How can an antibody grip a surface where hydrophobic side chains lie among many acidic ones, with an arginine close by? It has to cover the nonpolar patches while giving buried charges suitable partners. That is the problem posed by the TRAM domain of RimO, the ribosomal protein uS12 methylthiotransferase of Thermus thermophilus. All structures and binding effects here are predictions from evaluating modelled interfaces, and none is measured.

The target sequence is: QRFVGKTLEVLVDELPEPGLAVGRTYRDSPGIDGVVYVETDGTVRVGERIPVRILRADTYDLHGVQA

The starting antibody Fv is: VH: QVQLLESGGGLVQPGGSLRLSCAASGFTFGDYAMSWVRQAPGKGLEWVSGINDDGSSTYYADSVKGRFTISRDNSKNTLYLQMNSLRAEDTAVYYCARILVKHREPGIFFYWGQGTLVTVSS VL: QSVLTQPPSASGTPGQRVTISCSGSSSNIGSNDVSWYQQLPGTAPKLLIYKNDMKRSGVPDRFSGSKSGTSASLAISGLQSEDEADYYCSAGDDSLKGVVFGGGTKLTVL

Computed backbone of the complex, before any changes:
Amino acid sequence: QRFVGKTLEVLVDELPEPGLAVGRTYRDSPGIDGVVYVETDGTVRVGERIPVRILRADTYDLHGVQA
Amino acid sequence: QVQLLESGGGLVQPGGSLRLSCAASGFTFGDYAMSWVRQAPGKGLEWVSGINDDGSSTYYADSVKGRFTISRDNSKNTLYLQMNSLRAEDTAVYYCARILVKHREPGIFFYWGQGTLVTVSS
Amino acid sequence: QSVLTQPPSASGTPGQRVTISCSGSSSNIGSNDVSWYQQLPGTAPKLLIYKNDMKRSGVPDRFSGSKSGTSASLAISGLQSEDEADYYCSAGDDSLKGVVFGGGTKLTVL
Repeated sequence: QRFVGKTLEVLVDELPEPGLAVGRTYRDSPGIDGVVYVETDGTVRVGERIPVRILRADTYDLHGVQA
Repeated sequence: QVQLLESGGGLVQPGGSLRLSCAASGFTFGDYAMSWVRQAPGKGLEWVSGINDDGSSTYYADSVKGRFTISRDNSKNTLYLQMNSLRAEDTAVYYCARILVKHREPGIFFYWGQGTLVTVSS
Repeated sequence: QSVLTQPPSASGTPGQRVTISCSGSSSNIGSNDVSWYQQLPGTAPKLLIYKNDMKRSGVPDRFSGSKSGTSASLAISGLQSEDEADYYCSAGDDSLKGVVFGGGTKLTVL
């Protein structure tokens, strides 16, 4: 909730399919217990840190688009 | 390419047992939770059981608790479902399914096998 | 009986918008994300929508998902003949400690 509309840096952990990355913010980011689902342009690699504009949140996870 | 191939289905009498297998390839099997989902002829989908990535947590629908046991052997890339005390209502196509995201609980079924038919009939 | 409630059938003509509802409770849809599956005759289900509104790669833009409270909806705009299939919603259920499905909706394209 408090992250919606903000841009966070996300470390990409996995690319489950084209156009989707899944990752995490900094380990000490308060209020984020899960992962960030990111719509991407398809050029992102595992291990990259990318800027993500957060569009919504659920109980544990965030959802956003690559900024 | 991710592939899931179920086997072990067949005809069995009520009270009997069957063991289903799901051979996995094309991904690191031990990174993903897995589930069994079944579909009775002409009916809808019913989740049966799930198991986390390392096998330390298992989950069961109430309809199968105490009769079915899910397990996995990550060294053989194989998921199992041991079905005991089978009943007519267990008749279904059984699908093996893999979740979308590594190391998460079983819940979002991104890849499915083609299914194996279990028929429980006198 | 399915834990999530869907209409057993829906229909439309090519070009129309149809919606398929999925009604649950606080223990499933109210607390957990919704997925939608398409099943063509004689085939395994295919994931269309996950995390309420995220589309699997290759799913046409005319498909969309949404969630409000304890209910979810799959919408298909610009309906096409190939959309004729069975559609299932699904969510985790905290009370049952597992996954639940809707009863399925048979979509007919007239």

Residues are numbered sequentially along each chain. Each step mutates the reference, meaning the best design so far, and is compared with it.

Light-chain S57, in CDR-L2, rests against target E17 and shares a backbone hydrogen bond with it. What does S57D do? Computed binding goes up, and this design becomes the reference. The aspartate keeps those contacts and adds a hydrogen bond to the backbone of target G19, which probably outweighs placing a negative charge near E17.

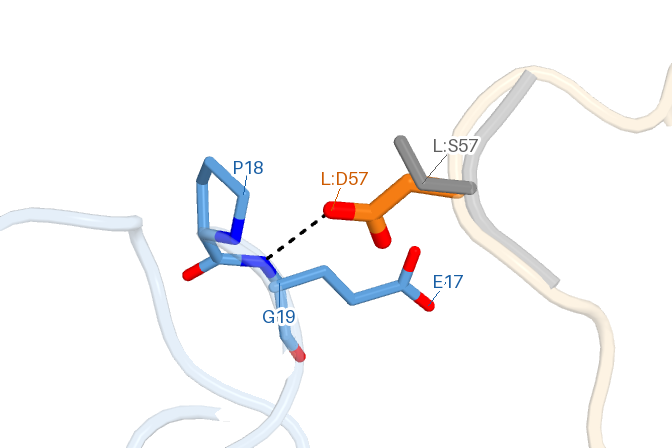
Light-chain S57D beside target E17, P18 and G19, with the old side chain gray, the new one orange and target residues blue. Here and below, any dashes link polar atoms that lie close in one sampled model; the text counts only contacts that most of the models share.

Light-chain Y50, a framework residue, lies against target L20. How does Y50D fare? It is predicted to impair binding. The aspartate finds no lasting contact, and although light-chain R56 gains a salt bridge to target E17, a small charged group is likely a poor substitute for a ring covering leucine.

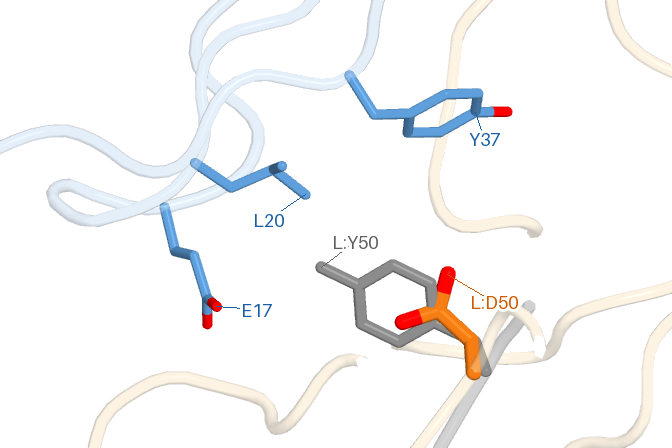
Light-chain Y50D with target E17, L20 and Y37.

Light-chain D33, in CDR-L1, sits near the like charge of target D58. What follows from D33S? Computed binding stays about level, so the reference stands. Serine removes the repulsion but makes no steady contact, suggesting that this pairing of acids costs little.

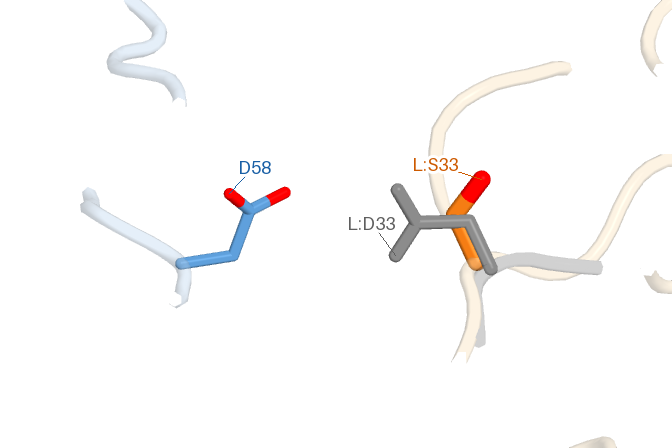
Light-chain D33S near target D58.

Heavy-chain H103, in CDR-H3, has no stable target contact, while light-chain K51, in CDR-L2, leans on target Y37 and forms salt bridges with D58 and D61. What is the effect of heavy-chain H103Y with light-chain K51R? The predicted effect is negative. Arginine keeps the lysine's partners and tyrosine gains none, so the contacts do not explain the loss.

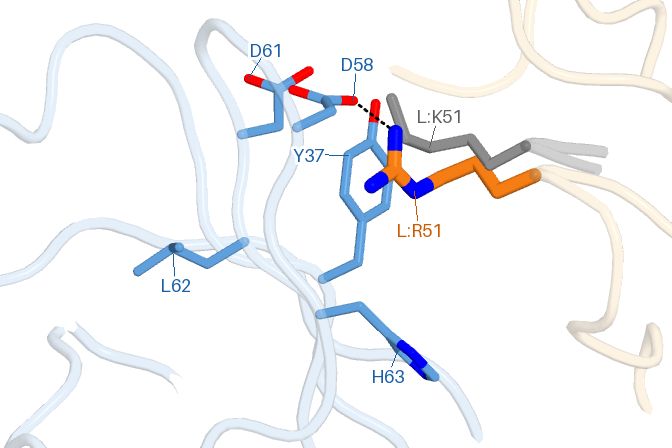
Light-chain K51R among target Y37, D58, D61 and H63.

Heavy-chain E105, also in CDR-H3, has no steady partner either. What if heavy-chain E105R joins heavy-chain H103Y and light-chain K51R? This set is expected to hurt. Neither new heavy-chain residue engages the target. Light-chain R51 keeps target Y37 and D58, loses D61, and makes a backbone hydrogen bond with target R56, whose positive charge is now close. No single mutation can be blamed.

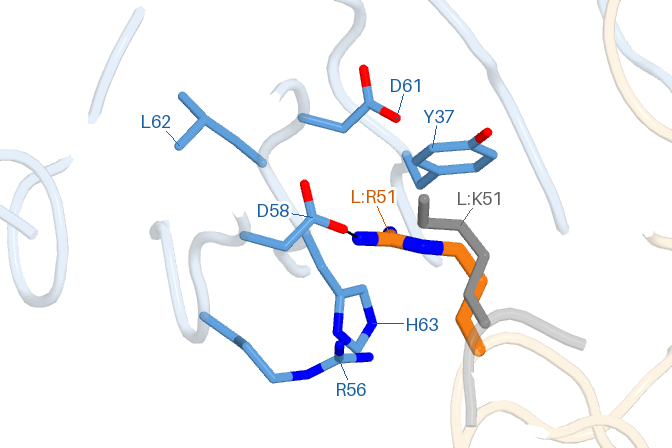
Light-chain K51R with target Y37, R56, D58 and D61.

Heavy-chain V101, in CDR-H3, nestles against target V22 and Y37. Where does V101L leave the design? Predicted binding is essentially unchanged, and the mutation is not kept. Leucine also reaches target E14, but heavy-chain Y32 stops packing there and heavy-chain L100 leaves target L20, so gains and losses may cancel.

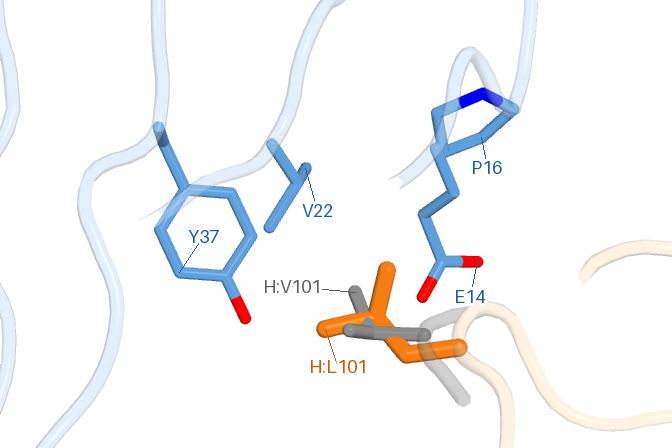
Heavy-chain V101L with target E14, P16, V22 and Y37.

Light-chain D57 touches target E17 and hydrogen bonds to the G19 backbone. What happens with D57T? Computed binding goes down. Threonine relieves the repulsion and hydrogen bonds to target E17 and the P18 backbone, but the G19 link disappears. The starting serine also lacks that link, which supports the idea that aspartate suits this loop's backbone.

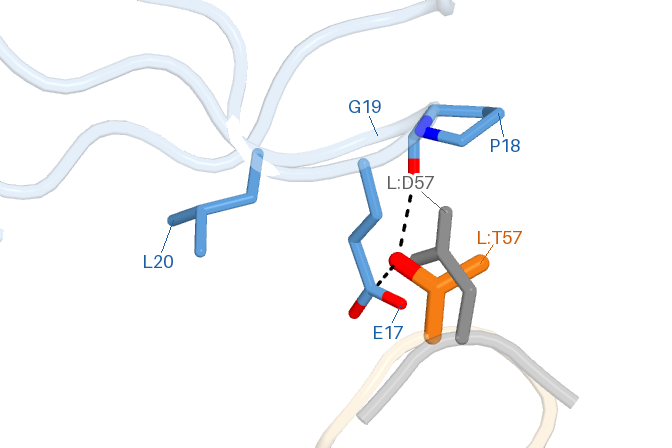
Light-chain D57T beside target E17, P18 and G19.

Heavy-chain R104 forms a salt bridge with target D61, and light-chain D53 forms one with target R56. How do heavy-chain R104Y and light-chain D53L fare together? They are predicted to impair binding severely, and no reliable bound arrangement emerges. Removing complementary charges from both chains is a plausible cause, though their shares cannot be separated.

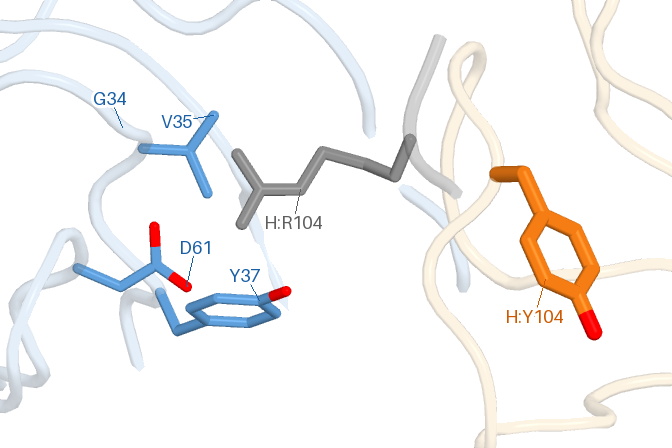
Heavy-chain R104Y, laid onto the earlier design's pose, with target V35, Y37 and D61.

Light-chain Y50 covers target L20, and light-chain D57 meets target E17 and G19. What comes of pairing Y50I with D57R? The pair is expected to hurt. Isoleucine contacts target Y37 instead of L20, while arginine lies along target E17 and P18 without forming a salt bridge. Losing the ring, the G19 hydrogen bond or both could account for the decline.

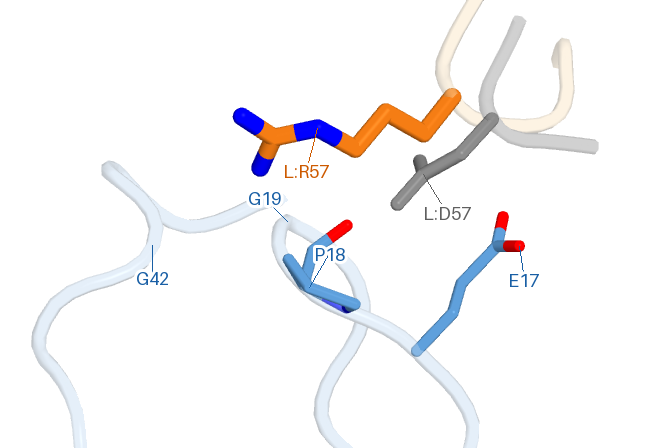
Light-chain D57R with target E17, P18 and G19.

Light-chain D33 lies near target D58, and light-chain M54, in CDR-L2, touches target Y37 and H63. What do D33R and M54H do together? Computed binding goes down sharply, leaving no trustworthy pose to inspect. Arginine might crowd the site, or histidine might fit less well than flexible methionine, but both ideas are conjecture.

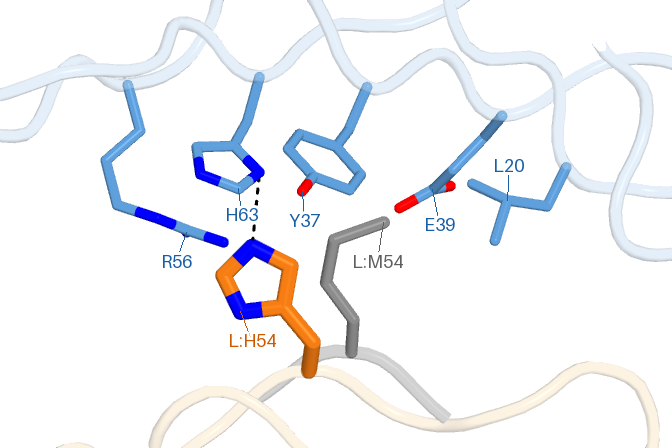
Light-chain M54H with target L20, Y37 and H63.

Heavy-chain E105 lacks a partner, heavy-chain F110 rests on target E17, and light-chain K51 meets target Y37, D58 and D61. What about heavy-chain E105R and F110L with light-chain K51R? The combination is predicted to improve binding and becomes the reference. Heavy-chain R105 forms a salt bridge with target D33 and touches Y60, while L110 only grazes target E17. Light-chain R51 contacts target Y37, forms a salt bridge with D58, and hydrogen bonds with R56 and H63.

Nearby, light-chain S31 and N32 gain hydrogen bonds to target T59, and light-chain D33 pairs with target R56. This wider polar network may outweigh heavy-chain Y32 letting go of target E14. The earlier set containing both arginines had heavy-chain H103Y in place of F110L, so their value appears to depend on context.

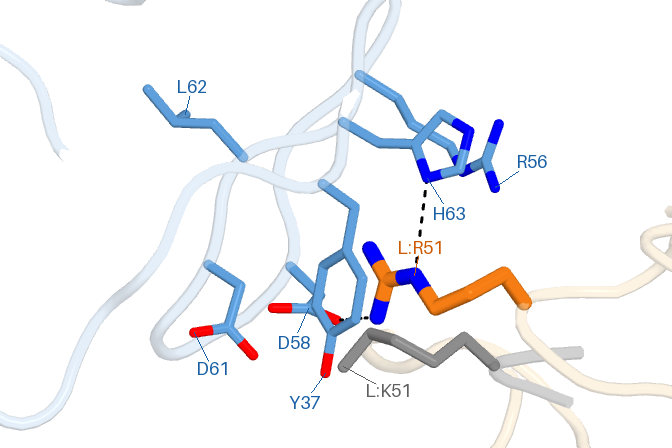
Light-chain K51R amid target Y37, R56, D58 and H63.

Heavy-chain K102 contacts target E14, partly through a backbone hydrogen bond, light-chain D33 pairs with target R56, and light-chain Y50 covers target L20. What results from heavy-chain K102Y with light-chain D33W and Y50Q? The predicted effect is strongly negative, and the model cannot place the antibody with confidence. Replacing charged residues with bulky rings while removing an existing ring may disturb the fit in several places.

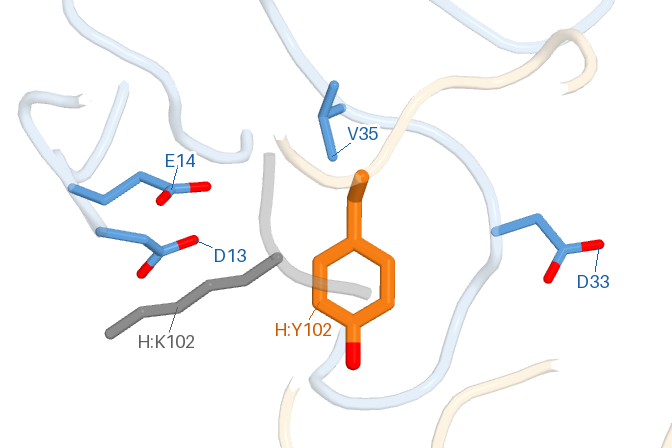
Heavy-chain K102Y, laid onto the earlier design's pose, with target D13, E14, D33 and V35.

Heavy-chain R105 meets target D33 and Y60, while light-chain R51 spans target Y37, R56, D58 and H63. How does heavy-chain R105P with light-chain R51K compare? Computed binding goes down. Proline has no stable contact, and lysine regains target D61 but gives up R56 and H63. The light-chain S31 and N32 bonds to target T59 vanish too, so the polar network seems to unravel, through either mutation or both.

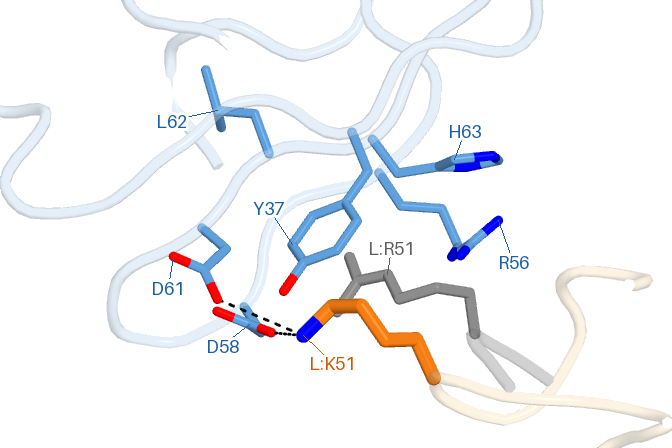
Light-chain R51K with target Y37, R56, D58, D61 and H63.

Light-chain N52, in CDR-L2, only brushes target R56, and light-chain G92, in CDR-L3, has no steady contact. What do N52T and G92T bring? They are expected to help, and both enter the reference. Neither threonine adds a direct contact. Elsewhere, light-chain D33 gains a backbone hydrogen bond with target D58, light-chain Y50 reaches target E17, and heavy-chain L100 returns to target P16. The effect may be indirect, through loop shape.

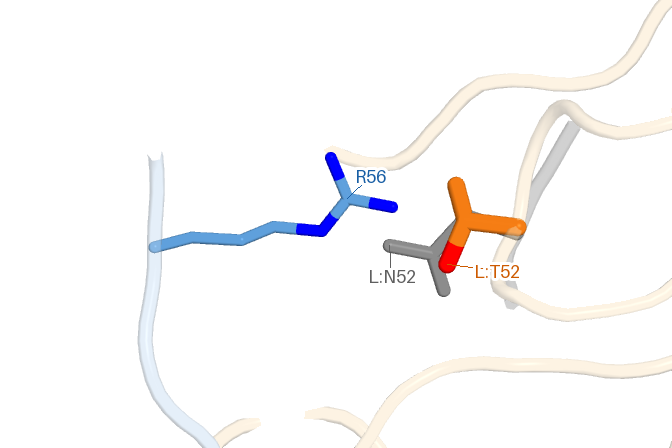
Light-chain N52T near target R56.

Heavy-chain A33, in CDR-H1, makes no lasting contact, whereas light-chain R51 engages target Y37, R56, D58 and H63. What is the result of heavy-chain A33H with light-chain R51K? The pair is expected to hurt substantially. Histidine finds no partner. Lysine keeps most contacts and adds target D61, but loses the hydrogen bond to H63, and CDR-L1 loses backbone bonds with target D58 and T59. That echoes the previous lysine variant, although the larger histidine could also disturb the antibody itself.

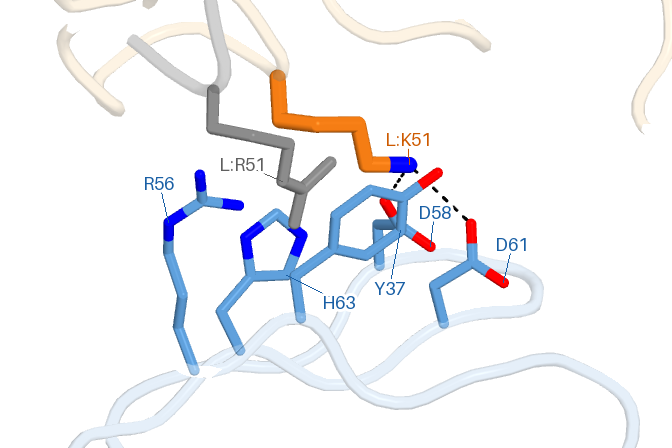
Light-chain R51K beside target Y37, R56, D58, D61 and H63.

Heavy-chain V101 sits on target V22 and Y37, light-chain R51 bridges to target D58, and light-chain D53 pairs with target R56 near E39. How does heavy-chain V101L with light-chain R51A and D53E perform? Computed binding goes down steeply. Leucine keeps valine's contacts and glutamate keeps the salt bridge, but alanine reaches neither target D58 nor H63, and backbone bonds to T59 are lost. Since V101L alone was neutral earlier, the light-chain mutations are the likelier cause.

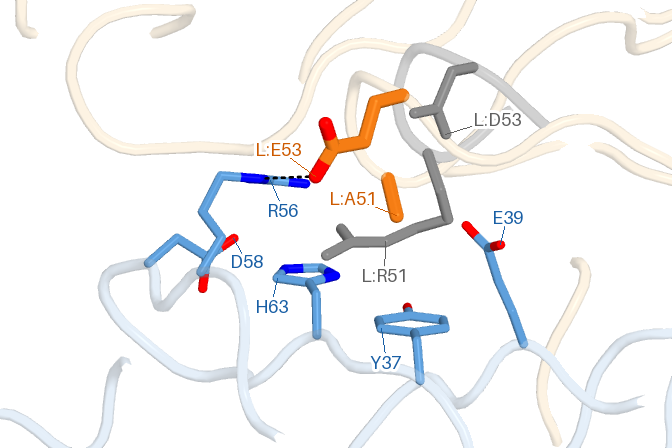
Light-chain R51A and D53E with target Y37, E39, R56, D58 and H63.

In CDR-H3, heavy-chain I99 has no steady contact, V101 touches target V22 and Y37, and L110 skims target E17. What do I99D, V101I and L110F do together? The predicted effect is about neutral, so the reference stays. Isoleucine extends to target P16 and V35, phenylalanine settles on target E17, and aspartate gains no partner. Either the extra packing adds little or the new charge offsets it.

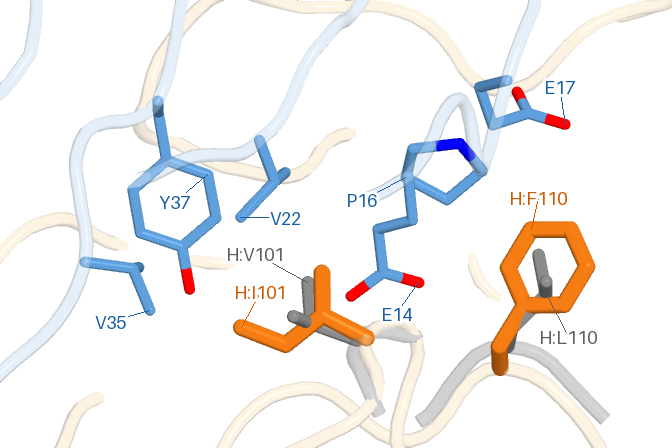
Heavy-chain V101I and L110F with target P16, E17, V22, V35 and Y37.

Light-chain R51 lies against target Y37 and H63, hydrogen bonds with R56 and H63, and forms a salt bridge with D58. What does R51V do alone? It is predicted to impair binding. Valine preserves the packing and the backbone bond with target R56, but loses the D58 salt bridge and H63 hydrogen bond, while the CDR-L1 contacts shift. Arginine's charged, hydrogen-bonding tip therefore seems to supply something that nonpolar contact cannot.

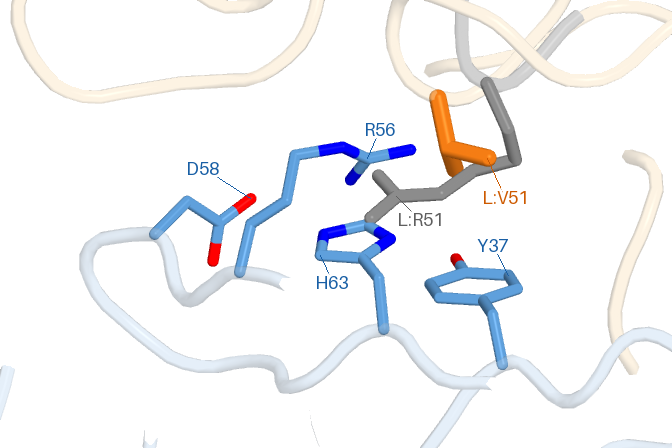
Light-chain R51V with target Y37, R56, D58 and H63.

The best design overall carries heavy-chain E105R and F110L with light-chain K51R, N52T, S57D and G92T. Its predicted binding is far better than the start's, and its interface is modelled with confidence.

Its sequence is: VH: QVQLLESGGGLVQPGGSLRLSCAASGFTFGDYAMSWVRQAPGKGLEWVSGINDDGSSTYYADSVKGRFTISRDNSKNTLYLQMNSLRAEDTAVYYCARILVKHRRPGIFLYWGQGTLVTVSS VL: QSVLTQPPSASGTPGQRVTISCSGSSSNIGSNDVSWYQQLPGTAPKLLIYRTDMKRDGVPDRFSGSKSGTSASLAISGLQSEDEADYYCSATDDSLKGVVFGGGTKLTVL

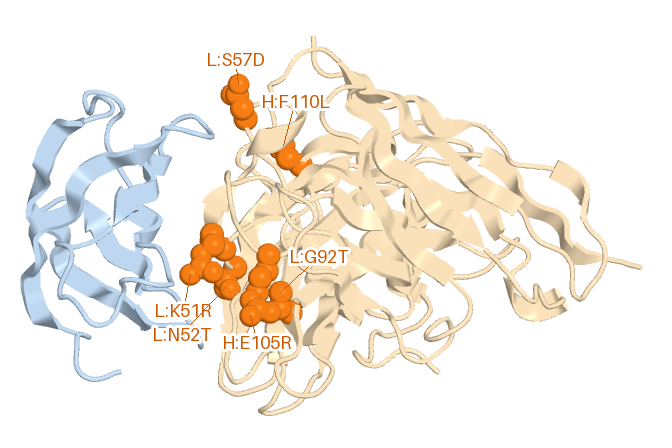
The whole final complex, with the target pale blue, the binder pale orange and side chains that differ from the start as orange spheres.

So what does this target want from a binder? The predictions favor arginine at light-chain 51, lying across target Y37 and H63 and pairing with D58, provided the surrounding residues suit it. Beside it, light-chain S31, N32 and D94 hydrogen bond with target T59. Complementary charges complete this region, with light-chain D33 and D53 facing target R56 and heavy-chain R104 facing target D61.

Along the target loop from P16 to L20, the predictions favor tyrosine at light-chain 50 and aspartate at light-chain 57, although the aspartate's early G19 bond is not evident in the final model. Heavy-chain L100 covers target P16, heavy-chain K102 holds target E14, and heavy-chain 101 suits a branched hydrophobic side chain against target V22 and Y37, with no clear gain from exceeding valine. Heavy-chain R105 and L110 and light-chain T52 and T92 are favored only as parts of their combinations, and none has a firm contact in the final model.

The predictions argue against shortening light-chain R51, replacing the ring at light-chain 50, or exchanging several interface charges for hydrophobic groups at once. They also caution against removing an acid merely because another lies nearby, since on this target it may still have a useful partner.